Mutations in a helical minibinder designed against YbeY

The site on endoribonuclease YbeY from Jonquetella anthropi posed a mixed chemical problem: a binder had to cover aromatic, aliphatic and proline side chains while accommodating the acidic and polar groups beside them. All structures were predicted, and every binding outcome was computed from them rather than measured.

Target sequence: MKVSLAWEKSEAGGLLEEWLASHQGDLSCVLEELYRENFPESSGWDELEISLQFLDEEAMAALNGQYRGENRPTDVLSFPLWENDGHLELPPAGGVLPLGDLVFCRPVLDANAAAAGTSVQSELALLLAHGALHLIAWDHDTEERRAAMWAVQERYRQRILERAGACVKEG

Starting binder sequence: MDIFDLLDSERVSRIVLAIRLRKIERLMQYIERVAENKDSDDAEERVEFAEKTLERFIKDALAKLREFLQ

In silico complex, binder last:
Amino acid sequence: MKVSLAWEKSEAGGLLEEWLASHQGDLSCVLEELYRENFPESSGWDELEISLQFLDEEAMAALNGQYRGENRPTDVLSFPLWENDGHLELPPAGGVLPLGDLVFCRPVLDANAAAAGTSVQSELALLLAHGALHLIAWDHDTEERRAAMWAVQERYRQRILERAGACVKEG
Amino acid sequence: MDIFDLLDSERVSRIVLAIRLRKIERLMQYIERVAENKDSDDAEERVEFAEKTLERFIKDALAKLREFLQ
């Protein structure tokens, strides 16, 4: 099973879009590992497809208000195709399975990276792993689910940075 | 207020609708890919499953559009 990433070019993502393009193969490899370990049904498909988008703060606040009832921007929103009432409802296996869209807000990622003392690429790596889990109907609405999600997304953030960020710039 | 509120509302409506339309587009692409690769015994079942999901998304998109168009 392979993972493919697709996104529409925009100005909202800035340098993160270039980073994604430069490391698409490495990111795909790590996400394949994530799904192999956390989405055993995935073996029935040849390819899983994830679509990425970047929005500015105003657009993200609008979406966050519509979907989560919070009229402010957030770092990422996930729009899984096969989730229904909190459950993953997949078609019969075979071929390419589109999983859905992940929508990011770069200014929020910038702020989070600054607050955590990390790079914005590290924040995007975290949110890619986080979003990948949401696309298969993982959720963090309980303490147990939040702890499980956090452990997985942090492990895969590190794997992303090791492969895609092996040339992480100092300073 | 009305001019700025209207412009902001239209942009928000377009963004919210665009995400719904994107989901519809992805399902249509999935159905098209399945139809092109009819070697699977499950091809008809895959299409039927995706069509049910697509119908739900179309209903949601139409409901949201009706909200915006008044």

In the starting model, the binder's first helix ran from the target's Glu58 past Leu63, Phe79 and Asp101 to Trp82. Its second helix lay along the target loop containing Trp82, Pro91 and Pro92. Each variant was compared with its parent, the best design up to that point.

1. The F49Y, R56K variant was predicted to bind worse and was dropped. Both positions lay on the second helix. Tyr49 kept the phenylalanine's packing, reached target Pro92 and hydrogen-bonded to the target's Glu89 backbone, while Lys56 only grazed target Asn84. Binder Asp42 lost target Pro92, and binder Arg46 lost its hydrogen bond to the target's Gly94 backbone, which may have outweighed the gains.

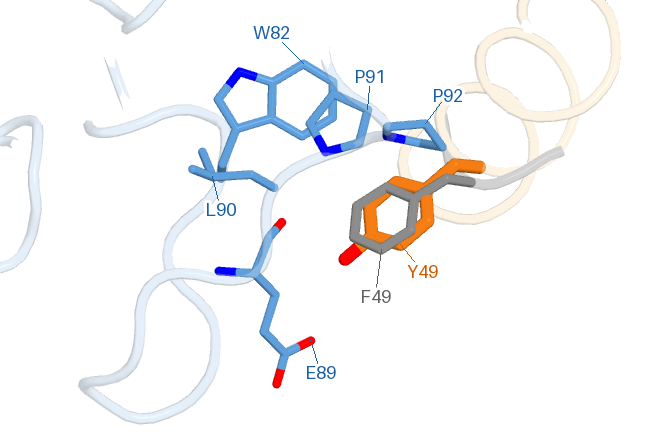
F49Y beside target Trp82 and Glu89 to Pro92, with the old side chain gray, the new one orange and target residues blue. Only one of the repeated predictions is pictured each time, with dashes for its possible hydrogen bonds; the description keeps to bonds found in a majority of the models.

2. Under R11K, K23F, R26Y and F49V, predicted binding was far worse, and the parent was retained. In the parent, binder Arg11 paired with target Asp56 and Glu58, Arg26 paired with target Asp101, Lys23 grazed target Phe79 to Leu81, and Phe49 covered the Trp82 loop. Losing a charge and a large ring together may have been costly, but the variant could not be placed reliably, leaving the cause unresolved.

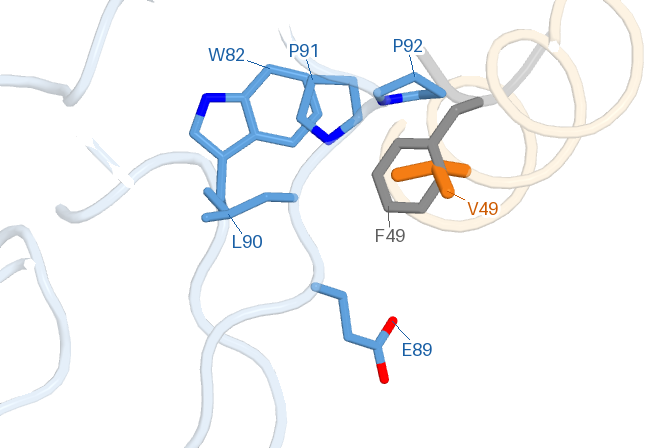
F49V with target Trp82 and Glu89 to Pro92.

3. Introduced into the parent, V12R and T53V boosted predicted binding and were carried forward. On the first helix, Arg12 packed against target Ala62 as valine had, adding positive charge to a binder facing an acidic target. On the second, Val53 kept the contact with target Trp82 but replaced a hydroxyl with a methyl group, plausibly a better neighbour for an indole ring. Neither mutation was isolated.

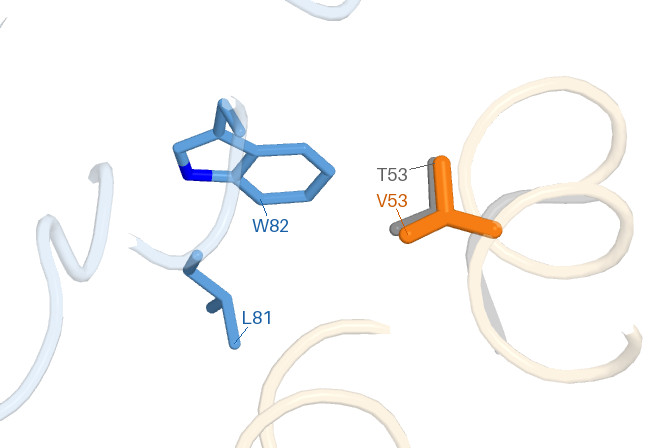
T53V beside target Leu81 and Trp82.

4. The K23M, Y30F variant was expected to bind better and became the parent. Both positions lay on the first helix. Lys23 had rested on target Leu81, whereas Met23 also reached Phe79, placing an uncharged, flexible chain on a nonpolar surface. Phe30 kept the tyrosine's contacts with target Trp82, Pro91 and Pro98 and added Trp45. Better nonpolar packing at either position could have been responsible.

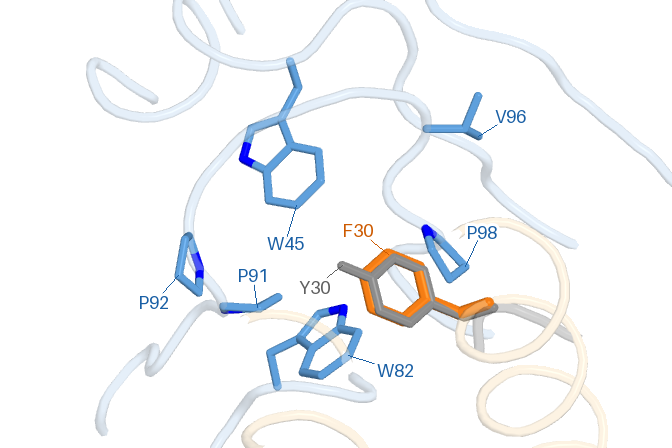
Y30F among target Trp45, Trp82, Pro91 and Pro98.

5. With L27A and R46Y, modelled binding was far worse, and both were discarded. Leu27 on the first helix had packed against target Leu81 and Trp82, but alanine scarcely reached Leu81. Arg46 on the second had lain against target Pro91 and Gly94 and hydrogen-bonded to the Pro92 and Ala93 backbone; tyrosine only rested on Pro92. Both the lost bulk and the lost hydrogen bonds were plausible causes.

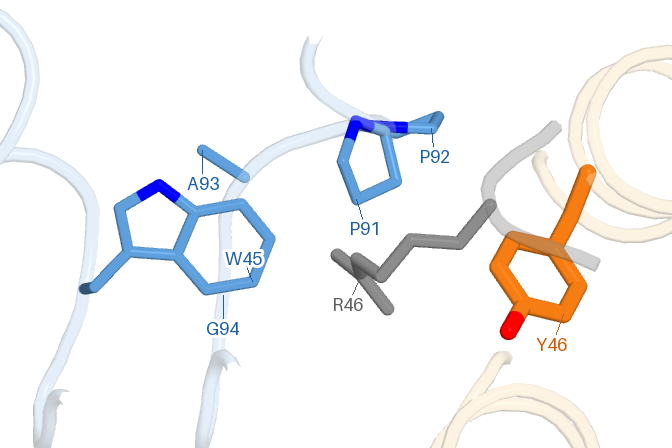
R46Y beside target Trp45 and Pro91 to Gly94.

6. Placed in the parent, R12L and F30M severely impaired predicted binding and were rejected. Leu12 did not maintain the arginine's contact with target Ala62. Met30 touched the same target tryptophans and prolines as phenylalanine, although a flexible chain may have fitted them less well than a flat ring. Binder Arg46 also lost part of its hold on the target's proline loop.

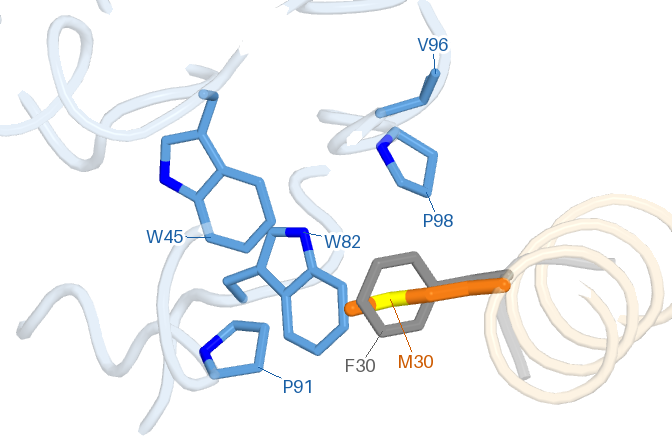
F30M among target Trp45, Trp82, Pro91 and Pro98.

7. The R11K, V53P variant brought no predicted gain or loss, so the parent stood. Lys11 preserved the salt bridge to target Glu58, and Pro53 still packed against target Trp82. Binder Phe49 shifted from target Trp82 towards Pro92, and binder Lys52 paired with target Glu89. Proline usually disrupts helices, so its apparent tolerance here warranted caution.

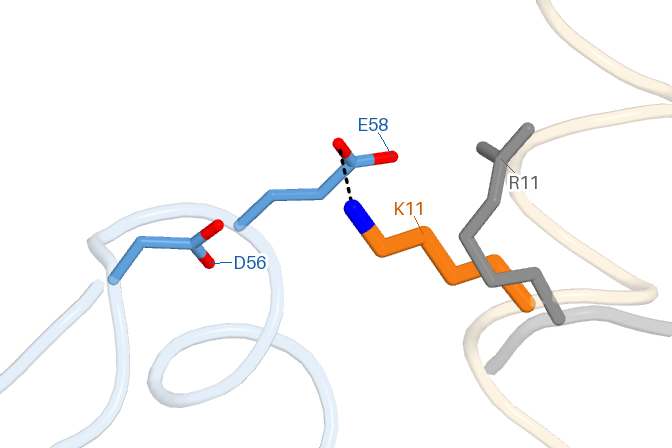
R11K near target Asp56 and Glu58.

8. Under I15V and F49H, computed binding was essentially unaffected, and neither was kept. On the first helix, the shorter Val15 retained target Ala59 and Leu63 but lost Ala62. His49 reproduced the phenylalanine's packing and hydrogen-bonded to the target's Glu89 backbone. Tyrosine had made that bond in variant 1, and in neither case did an improvement accompany it.

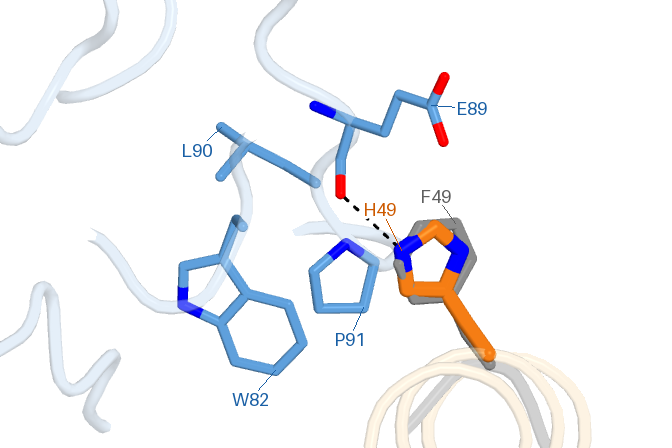
F49H beside target Trp82 and Glu89 to Pro91.

9. Introducing R11E and E45A hardly altered predicted binding, and the parent was retained. Charge reversal at binder position 11 removed the salt bridge to target Glu58, while Ala45 on the second helix only brushed target Pro92, where glutamate had packed. Both contacts appeared dispensable, perhaps because they lay at the edges of the interface.

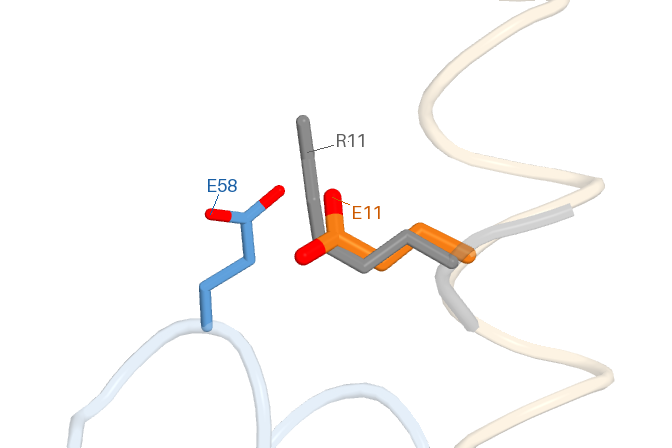
R11E near target Glu58.

10. The D8E, I19Q, D60Q, K64F variant was predicted to bind better and became the parent. On the first helix, Gln19 gave up the isoleucine's contact with target Tyr67 but kept Leu63 and Phe79 and hydrogen-bonded to Gln53 and Asp101. An amide plausibly suited this boundary between nonpolar and polar surface. On the second helix, Phe64 packed against target Gln66, which lysine had only grazed. Binder Glu8 remained near the like-charged target Glu58, and position 60 still made no stable contact. Credit could not be assigned to one mutation.

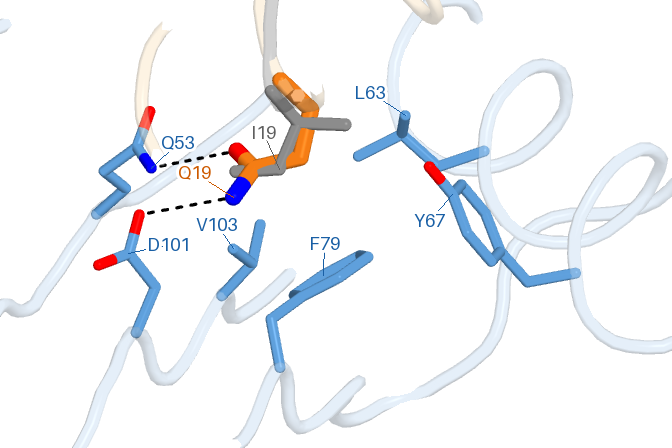
I19Q among target Gln53, Leu63, Tyr67, Phe79 and Asp101.

11. With V16I, R20K, R26Q and E45F, expected binding was about the same, and none was adopted. Ile16 added contact with target Ala62, Lys20 hydrogen-bonded to target Tyr67, and Phe45 barely reached target Pro92. Gln26 exchanged the arginine's salt bridge to target Asp101 for a hydrogen bond and lost target Ser51. Binder Arg22 took over both the salt bridge and the bond to Ser51, which may have compensated.

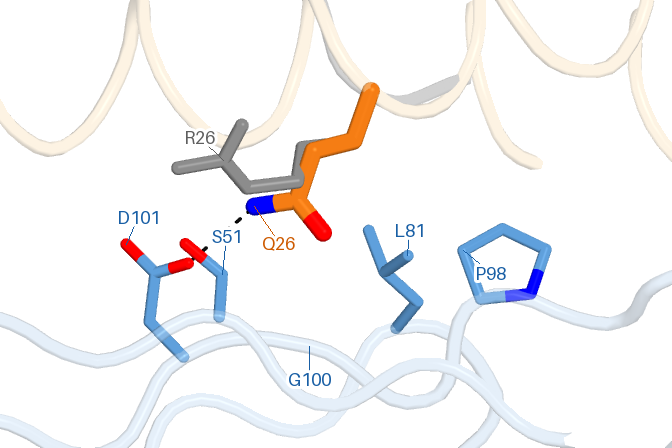
R26Q near target Ser51, Leu81 and Asp101.

12. Made in the parent, E10N and L21G left predicted binding much as it was and were not kept. Neither first-helix position held a stable contact with the target before or after mutation, consistent with the neutral result.

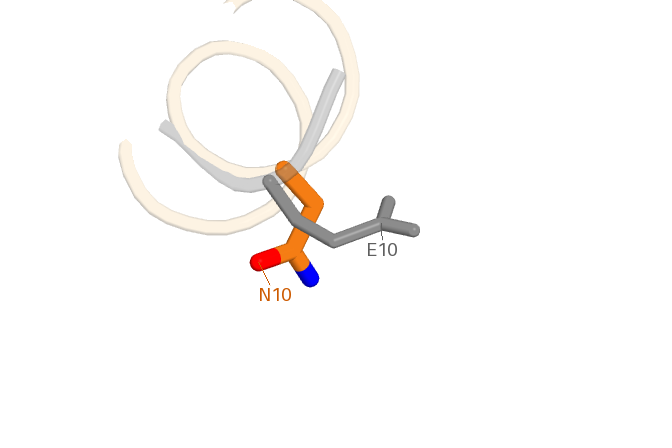
E10N, with no target residue close enough to be drawn.

13. The D5E, D42F variant showed no modelled gain or loss and was set aside. Binder position 5 stayed clear of the target. In the loop between the helices, Phe42 packed against target Pro92 as aspartate had, so the ring found no additional partner.

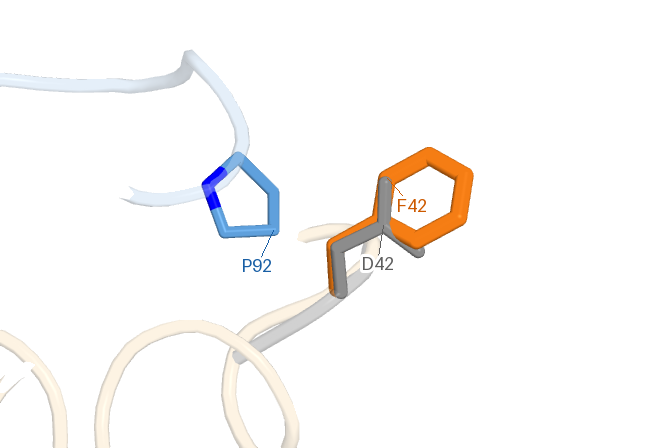
D42F beside target Pro92.

14. Under F30Y and R56K, predicted binding was effectively unchanged, and the parent stood. Tyr30 lost target Trp45, and binder Arg46 loosened its hold on the proline loop, while Lys56 gained a hydrogen bond to target Asn84. Unless these effects cancelled, tolerance of the restored tyrosine pointed to Met23 as the main source of the gain in variant 4.

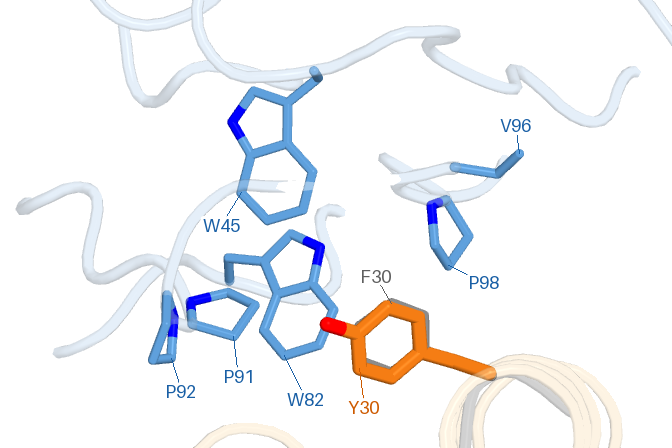
F30Y among target Trp45, Trp82, Pro91 and Pro98.

15. Swapped into the parent, D2T and D41E did not appreciably alter computed binding and were not retained. Both lay in binder loop segments, where neither the old nor the new side chains made lasting contact with the target.

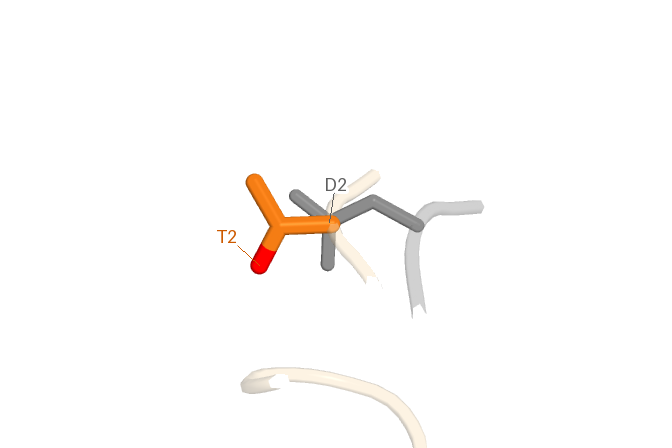
D2T, with no target residue near enough to be shown.

16. The E8D, A50S variant gave no predicted gain or loss and was not adopted. Binder Asp8, like glutamate, sat near target Glu58. Ser50 on the second helix packed against target Trp82, which alanine had only brushed, while binder Arg33 and Arg46 lost target Val96 and Trp45, respectively. The neutral reversion suggested that D8E had contributed little to variant 10.

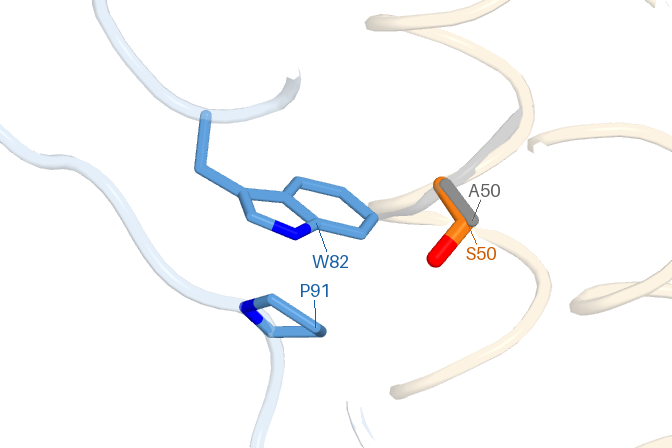
A50S beside target Trp82 and Pro91.

17. With R11K, F30G, R56V and F57G, predicted binding was far worse, and the variant was dropped. Lys11 kept the salt bridge to target Glu58, and Val56 packed against target Trp82. The glycines, however, removed the ring between the target's tryptophans and prolines and the ring against target Leu81, and the binder shifted position. This lost packing, perhaps with weakened helices, was the likeliest cause.

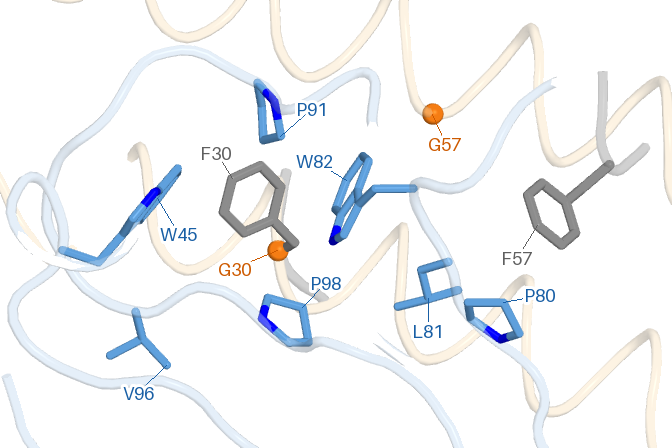
F30G and F57G with target Trp45, Leu81, Trp82, Pro91 and Pro98.

The best design overall was variant 10, which was predicted to bind far better than the start. It carried D8E, V12R, I19Q, K23M, Y30F, T53V, D60Q and K64F.

Final binder sequence: MDIFDLLESERRSRIVLAQRLRMIERLMQFIERVAENKDSDDAEERVEFAEKVLERFIKQALAFLREFLQ

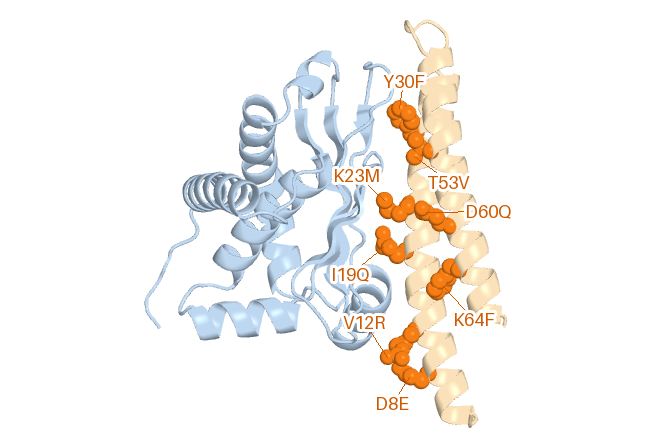
The final complex, with the target pale blue, the binder pale orange and side chains that differ from the start as orange spheres.

The predictions favored nonpolar coverage of target Phe79, Leu81, Trp82 and the nearby prolines. In the binder, this meant methionine at 23, leucine at 27, phenylalanine or tyrosine at 30, phenylalanine or histidine at 49, a small nonpolar residue at 53 and phenylalanine at 57. They also favored polar partners alongside: binder Gln19 for target Gln53 and Asp101, an arginine at 22 or 26 for Asp101, and Arg46 for the backbone of the proline loop. Binder Arg12 and Phe64 arrived in improved variants, whereas the charge at 11 and the side chains at 42 and 45 appeared to matter little.

The predictions argued against shrinking the side chains at 27, 30, 49 and 57, giving up the ring at 30, or replacing Arg46 with tyrosine or Arg12 with leucine. Because mutations were always tested in combination, each of these preferences remained an inference.